# Side-chain requirements of a minibinder against FlgB

The surface covered by the binder was a largely helical face of the flagellar basal body rod protein FlgB from Acidobacteriota. Phenylalanine, leucine and methionine side chains from distant parts of the sequence formed a hydrophobic patch, bordered by charged and polar residues. The starting design, a 67-residue minibinder, laid its first helix along this patch and made further contacts through its loops and third helix. All structures and binding effects described here were inferred by computation, and none was observed experimentally.

Target sequence: MFDLVSNNPMIQLSARGMTLASQRMGLIASNLANIDTPGYRTRDFDFETAFKAEMDKLDRQFRPSPGQAAEVAGPVDTPPATHPLDITDERNDGNDVHLDRETAALAKTQQIYQFTSNLAQTELRLVLGAIRDAAK

Starting binder: DSNDRLFVLQLKFAVDNGHDPAEIVKGFDEEDRKIIKSMLEDYLKNSPEFKDLVEEFLKLLEEEEKQ

Structure prediction before any mutation:
Amino acid sequence: MFDLVSNNPMIQLSARGMTLASQRMGLIASNLANIDTPGYRTRDFDFETAFKAEMDKLDRQFRPSPGQAAEVAGPVDTPPATHPLDITDERNDGNDVHLDRETAALAKTQQIYQFTSNLAQTELRLVLGAIRDAAK
Amino acid sequence: DSNDRLFVLQLKFAVDNGHDPAEIVKGFDEEDRKIIKSMLEDYLKNSPEFKDLVEEFLKLLEEEEKQ
Repeated sequence: MFDLVSNNPMIQLSARGMTLASQRMGLIASNLANIDTPGYRTRDFDFETAFKAEMDKLDRQFRPSPGQAAEVAGPVDTPPATHPLDITDERNDGNDVHLDRETAALAKTQQIYQFTSNLAQTELRLVLGAIRDAAK
Repeated sequence: DSNDRLFVLQLKFAVDNGHDPAEIVKGFDEEDRKIIKSMLEDYLKNSPEFKDLVEEFLKLLEEEEKQ
């Protein structure tokens, strides 16, 4: 058995989801750091679309369709394209950062991170328990 | 909500890859199970997608709540 973690679709999904959540939290932190920067425009990416794309990559690797060759899922470190949100309710200096929006986005992202981490921990317990039972 | 849908998609991914819904539910603590139950109930109000899967998880969450 070469690598029980890398050959596990749930651990791979969890790692990819946590990486994307960390990337989004970095953007939110940058937006918040510029709350007083004249003319600053908030940036984000479509988190659901990016995460679903990672699930689709893993499905093609671990559960390819009949007649399709299994694909090796590339690393997550290709970050999603970011774009300006261009929120129309901006301040007079053009800064469109809103504390309530950024804190709500942060909380939602942290919730997904925490859920994904819990799934990974549950999978690790199942894998480690199975290894321990087989060694008996 | 997009969080609710991602939540459901992760559960579907787990089941599609051979994981037992009952073991998934047992892996969460009581506080998290309450949050998950609320999320899944809200999801069903807004989408019929994956209804049978979501209802199975809700049933299991209720069973763990009795304990």

At each step, a script introduced one or two mutations into the best design so far. Mutated positions always belonged to the binder.

## Step 1: Ile35→Met + Ile36→Glu

Both isoleucines lay in helix 3, where Ile35 grazed target Gln111 and Ile36 rested against target Phe115. The double mutant ranked higher than the starting design and was carried forward. Met35 now reached Phe115 and Glu36 stayed against it, although binder Asn3 lost its hydrogen bond to the backbone of target Lys108. The longer, flexible methionine may have fitted the aromatic ring better, but neither mutation was tested alone.

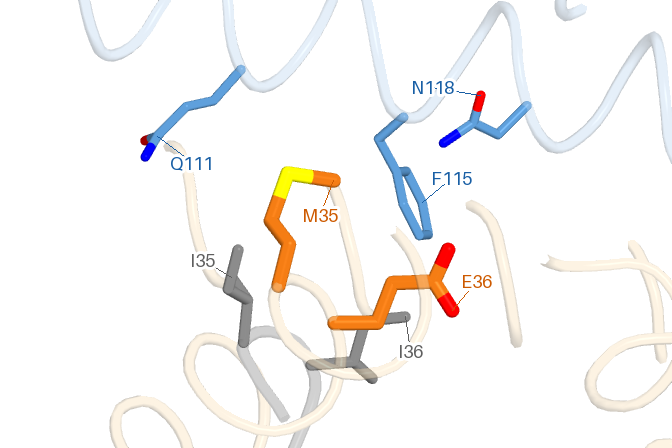
Ile35→Met + Ile36→Glu beside target Gln111, Phe115 and Asn118, with old side chains in gray, new ones in orange and target residues in blue. These views use one predicted model apiece and draw its polar contacts as dashes; the text goes by what most predictions agree on, which may be fewer bonds.

## Step 2: His19→Arg

His19, in the loop after helix 1, touched target Met10 and hydrogen-bonded to target Glu123. Arginine here was expected to help, and the variant became the best design so far. Arg19 formed a salt bridge with Glu123. Pairing a full positive charge with this carboxylate probably outweighed the loss of a hydrogen bond from the backbone of binder Gly27 to target Arg125.

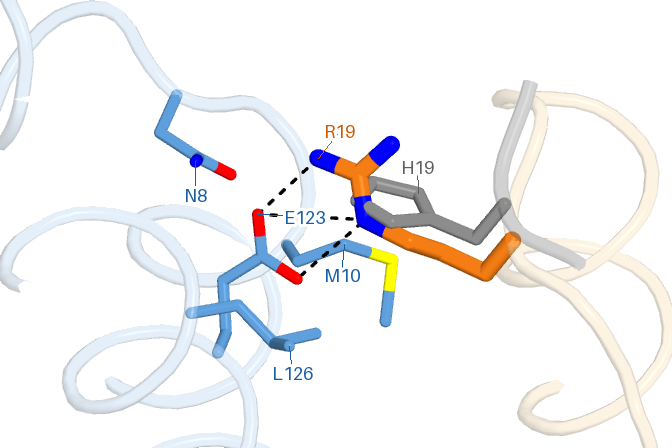
His19→Arg with target Asn8, Met10, Glu123 and Leu126.

## Step 3: Gln10→Met + Phe13→Val

In helix 1, Gln10 lay against target Phe51, Met55 and Phe115 and hydrogen-bonded to Thr116, while Phe13 covered target Pro9, Met10, Leu13, Met55 and Leu58. The pair ranked far lower and was discarded. The methionine touched Thr116 without a hydrogen bond, and valine fell short of Pro9 and Leu58. Binder Asp16 also lost its salt bridge to target Arg63. Poorer filling of the hydrophobic patch was a plausible cause, although this step could not separate the mutations.

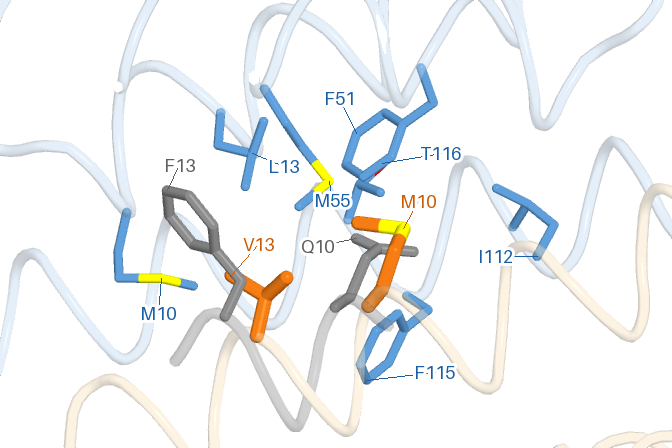
Gln10→Met + Phe13→Val among target Met10, Leu13, Phe51, Met55, Phe115 and Thr116.

## Step 4: Leu11→Ile

Leu11 of helix 1 leaned on target Phe115. Its isomer ranked higher and was retained. Ile11 met the same ring, while contacts fell away between binder Phe28 and target Leu119, and binder Arg19 no longer lay closely against target Glu123. These changes did not explain the gain.

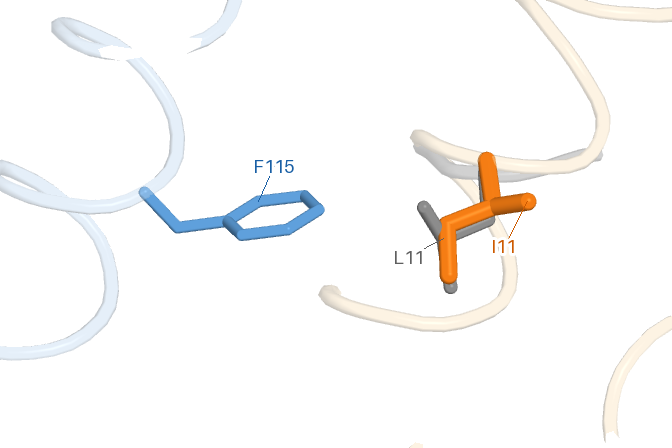
Leu11→Ile next to target Phe115.

## Step 5: Leu6→Ile

Earlier in helix 1, Leu6 nestled among target Phe47, Glu48, Phe51 and Ile112. Isoleucine left the ranking essentially unchanged, so leucine stayed. Ile6 kept the same partners, and binder Asn3 gained a hydrogen bond to target Arg24. The site appeared to accept either branching pattern in an aliphatic side chain of this size.

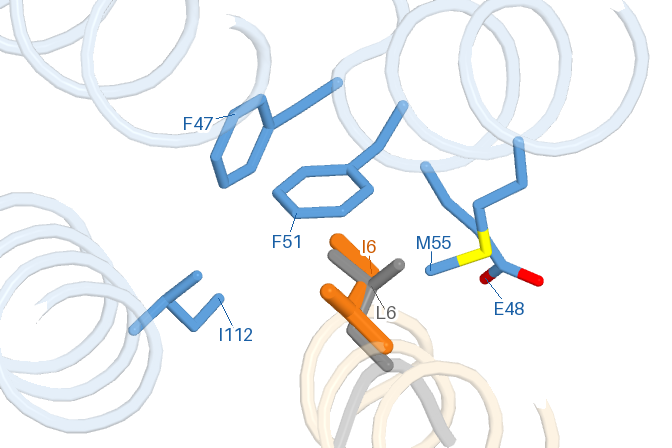
Leu6→Ile among target Phe47, Glu48, Phe51, Met55 and Ile112.

## Step 6: Gln10→Met

Binder Gln10, now mutated alone, contacted target Phe51, Met55, Phe115 and Leu119 and hydrogen-bonded to Thr116. The variant ranked about level with the best design so far and was not adopted. Methionine lay against Phe51, Phe115, Thr116 and Leu119, so nonpolar contact may have compensated for the hydrogen bond. This pointed to Phe13→Val as the likelier liability in step 3.

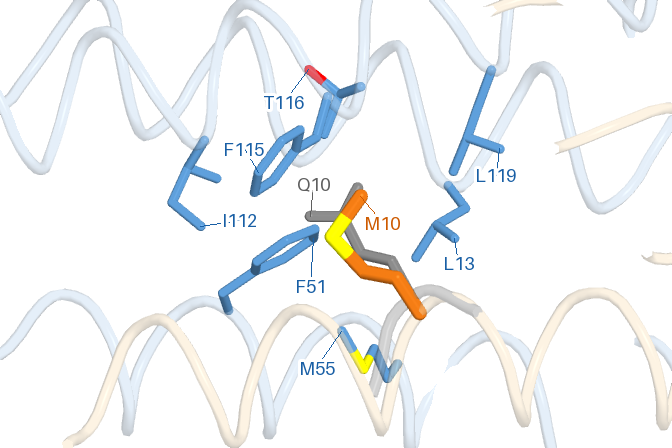
Gln10→Met with target Phe51, Met55, Phe115, Thr116 and Leu119.

## Step 7: Glu23→Leu

Glu23 in helix 2 made only glancing contact with target Thr122. Leucine was expected neither to help nor to hurt, and glutamate remained. Leu23 merely brushed target Thr122 and Leu126, presumably burying too little surface for its hydrophobicity to matter.

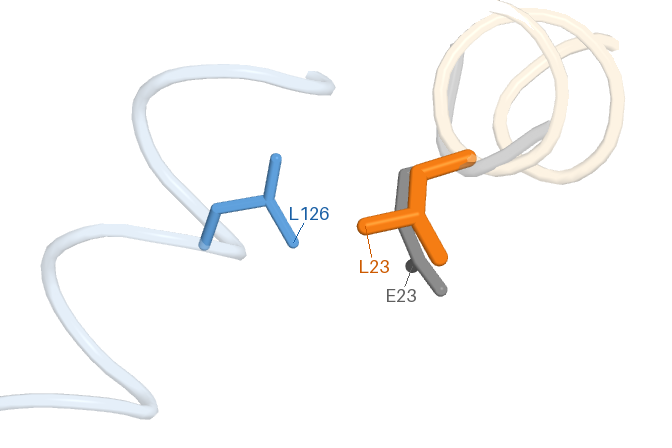
Glu23→Leu near target Leu126.

## Step 8: Asn3→Pro + Gly27→Ala

Asn3, near the start of helix 1, touched target Lys108, and Gly27 in helix 2 skirted target Thr122 and Arg125. Together the mutations were expected to hurt severely, and both were dropped. Pro3 contacted target Lys108 and Ile112, while Ala27 met Thr122 and hydrogen-bonded to Arg125 through its backbone. Binder Asp1 gained a salt bridge to target Arg24, and binder Met35 left target Gln111.

These mostly added contacts did not account for the result. Glycine near the end of a helix can adopt backbone angles unfavorable to alanine, so strain was one possibility, but Gly27→Ala was not isolated.

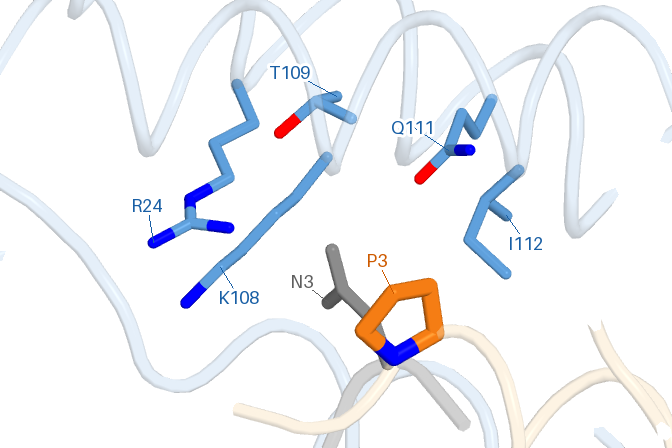
Asn3→Pro with target Arg24, Lys108, Thr109, Gln111 and Ile112.

## Step 9: Phe13→Tyr + Glu23→Ala

The ring of binder Phe13 spanned target Pro9, Met10, Leu13, Met55 and Leu58, whereas binder Glu23 scarcely reached target Thr122. The ranking hardly moved, and neither mutation was kept. Tyr13 preserved the ring's contacts, added target Asp59 and hydrogen-bonded to the backbone of Pro9, while Ala23 remained peripheral. The site apparently had room for a hydroxyl group, though no net benefit emerged.

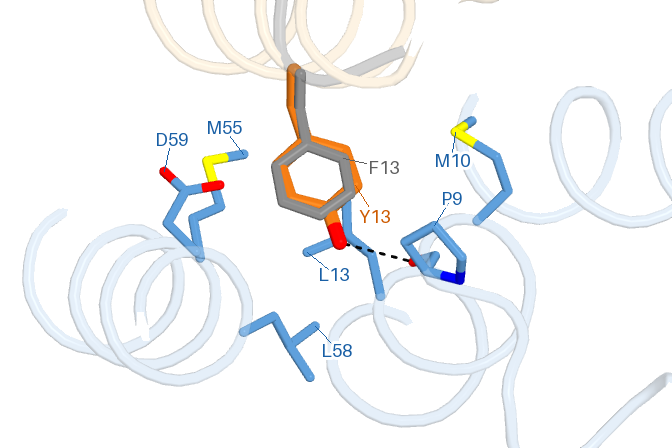
Phe13→Tyr against target Pro9, Met10, Leu13, Met55, Leu58 and Asp59.

## Step 10: Phe13→Val

The same phenylalanine, bridging target Pro9, Met10 and Leu13 to Met55 and Leu58, was next replaced by valine alone. This design ranked far lower and was set aside. Val13 retained only Leu13 and Met55, and the binder shifted on the target, with its Phe7 losing target Gln111 and Ile112. A short, β-branched side chain probably could not fill the space occupied by an aromatic ring, which would also explain step 3.

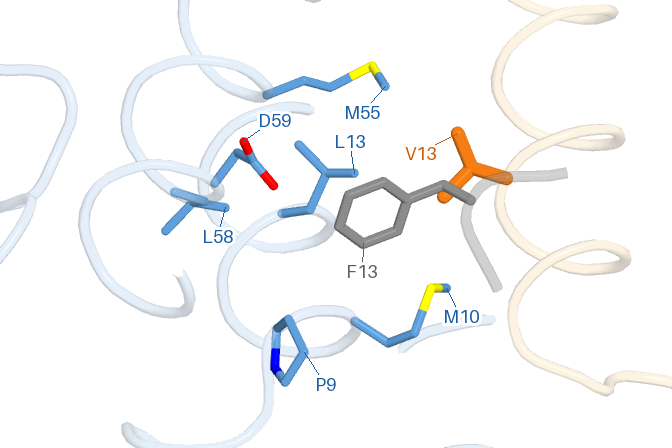
Phe13→Val against target Pro9, Met10, Leu13, Met55, Leu58 and Asp59.

## Step 11: Asp16→Ile

Asp16, toward the end of helix 1, lay alongside target Arg63 and formed a salt bridge with it. Isoleucine was expected to hurt greatly, so aspartate was retained. Ile16 still touched Arg63 but could not pair with its charge, and binder Gln10 lost target Met55. Beyond removing the salt bridge, the mutation put a bulky, β-branched hydrophobe at a polar edge, which may have been the larger cost.

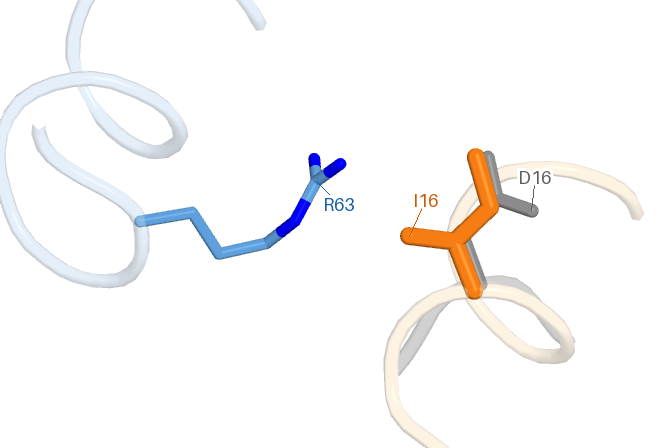
Asp16→Ile beside target Arg63.

## Step 12: Phe7→Ala + Ile11→Leu

Phe7 in helix 1 contacted target Gln111, Ile112 and Phe115. Ile11, one turn along and here returned to its original leucine, also touched Phe115. The combination ranked higher and became the best design so far.

Ala7 and Leu11 both met Phe115. New hydrogen bonds joined binder Asn3 to target Gln111 and the backbone of binder Asp16 to target Arg63. Binder Gln10 gained target Leu13, although it and binder Phe13 lost target Met55, and binder Arg19 lost target Met10. Removing a bulky ring may have let the helix settle differently. Since isoleucine had been preferred in step 4, alanine was the likelier contributor, but the two positions could have been coupled.

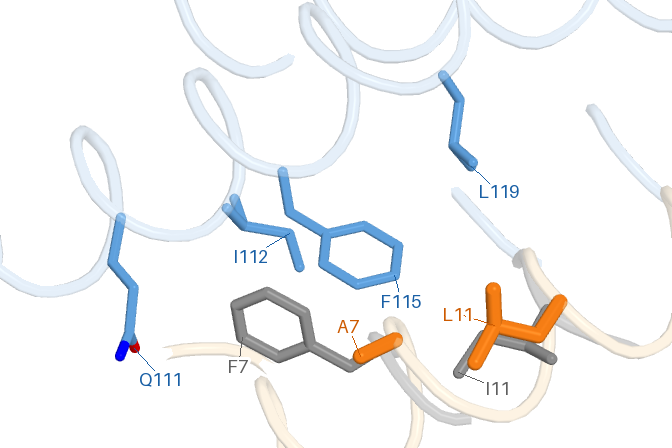
Phe7→Ala + Ile11→Leu with target Gln111, Ile112, Phe115 and Leu119.

## Step 13: Gln10→Met

In this new background, binder Gln10 touched target Leu13, Phe51, Phe115 and Leu119 and still hydrogen-bonded to Thr116. Methionine again ranked about the same and was not carried forward. It kept those neighbors and added target Ile112, while binder Arg19 regained target Met10. Broader hydrophobic contact and the lost hydrogen bond seemed to cancel.

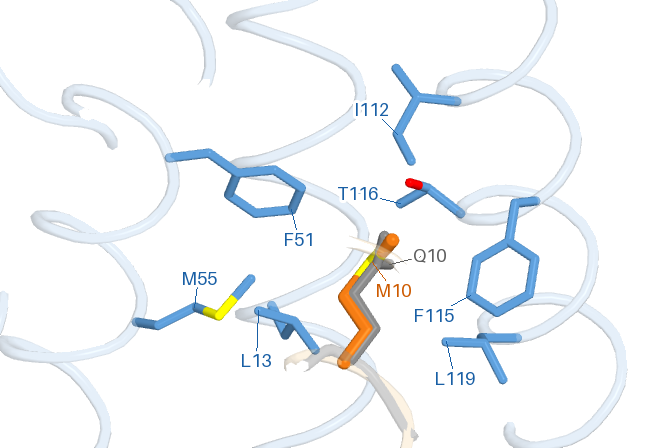
Gln10→Met among target Leu13, Phe51, Ile112, Phe115, Thr116 and Leu119.

## Step 14: Asp16→Ser

Binder Asp16 now lay against target Arg63 with both a salt bridge and a backbone hydrogen bond. Serine made no appreciable difference to the ranking, and aspartate stayed. Ser16 touched Arg63 without either polar interaction, and binder Gly27 lost its hydrogen bond to target Arg125. The salt bridge therefore appeared dispensable here, suggesting that the penalty in step 11 arose from isoleucine's shape or hydrophobicity.

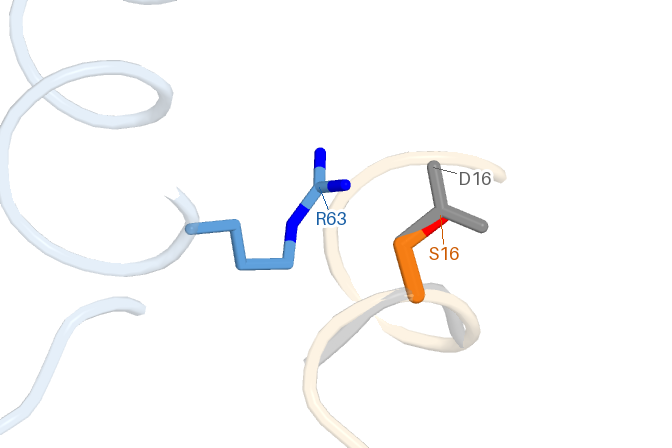
Asp16→Ser beside target Arg63.

## Step 15: Gln10→Met + Asp32→Gln

Binder Gln10 sat in the hydrophobic patch, bonded to target Thr116, while Asp32 in helix 3 hydrogen-bonded to target Gln114 and Asn118. This variant ranked lower and was rejected. Methionine again exchanged the Thr116 bond for nonpolar contact. Gln32 held Asn118 but lost Gln114, and binder Met35 withdrew from target Phe115. Because Gln10→Met alone had been neutral in this background, Asp32→Gln was the probable cause, perhaps because the longer, uncharged side chain fitted the target's amides less well.

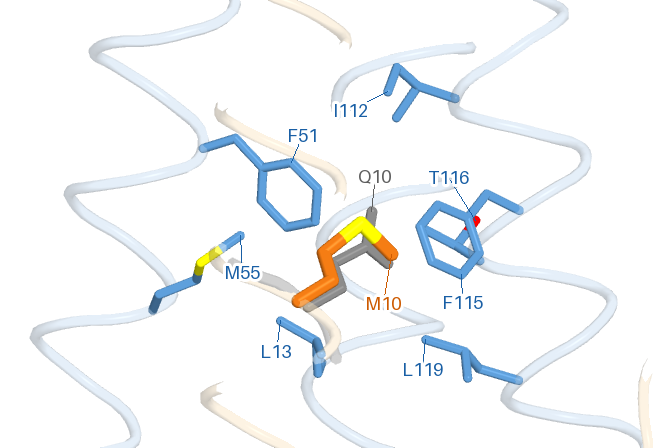
Gln10→Met with target Leu13, Phe51, Phe115, Thr116 and Leu119.

## Step 16: Asn3→Pro + Asn17→His

At one end of helix 1, Asn3 touched target Lys108 and Ile112 and hydrogen-bonded to Gln111 and the Lys108 backbone. At the other, Asn17 rested on target Pro9. The pair ranked on a par with the best design so far and was not kept. Pro3 contacted Lys108 and Gln111 without hydrogen bonds, whereas His17 kept Pro9, reached target Arg63 and hydrogen-bonded to target Asp59. Binder Asp1 paired with target Arg24, but binder Arg5 approached the like charge of target Lys52. Gains and losses may have balanced.

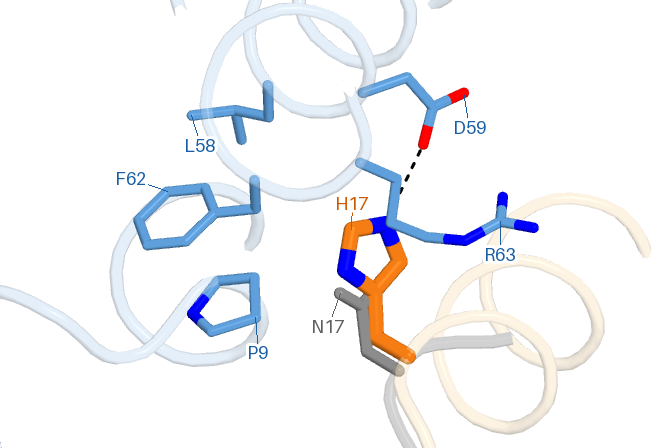
Asn17→His with target Pro9, Leu58, Asp59, Phe62 and Arg63.

## Step 17: Asn3→Pro + Leu61→Ile

Asn3, with its hydrogen bonds to target Lys108 and Gln111, was mutated together with Leu61, a helix 4 residue lacking any persistent target contact. Little change in binding was predicted, and the design was left as it was. Pro3 touched only Lys108, Ile61 stayed clear of the interface, and the charge interactions of binder Asp1 and Arg5 seen in step 16 recurred. The repeated tolerance of proline cast suspicion on Gly27→Ala in step 8, although the background had since changed.

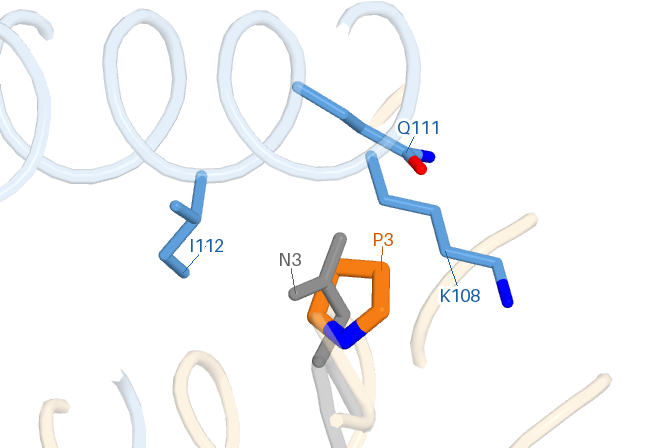
Asn3→Pro beside target Lys108, Gln111 and Ile112.

## The final design: Phe7→Ala + His19→Arg + Ile35→Met + Ile36→Glu

The overall best design came from step 12. It ranked far higher than the starting binder, and its interface was predicted with confidence.

Final binder: DSNDRLAVLQLKFAVDNGRDPAEIVKGFDEEDRKMEKSMLEDYLKNSPEFKDLVEEFLKLLEEEEKQ

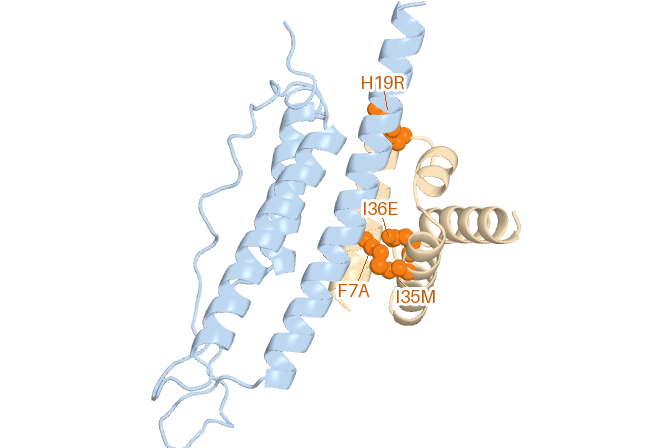
The final complex, with FlgB in pale blue, the binder in pale orange and side chains that differ from the start as orange spheres.

## What FlgB wanted from a binder

The predictions favored an interface carried by binder helix 1. Position 13 needed an aromatic ring, either phenylalanine or tyrosine, over target Pro9, Met10, Leu13 and Leu58. Position 6 accepted leucine or isoleucine against target Phe47 and Phe51, and position 10 accepted glutamine or methionine beside target Thr116. Around target Phe115, the preferred arrangement combined a small residue at binder position 7, an aliphatic one at 11, and Met35 with Glu36, although these choices arrived in pairs.

At the polar border, the models favored binder Arg19 opposite target Glu123, binder Asp32 bridging target Gln114 and Asn118, and a small polar residue at position 16 beside target Arg63. They argued against valine at 13 and isoleucine at 16 and, less directly, against glutamine at 32 and alanine at 27. Added hydrophobicity at the peripheral position 23 brought no predicted benefit.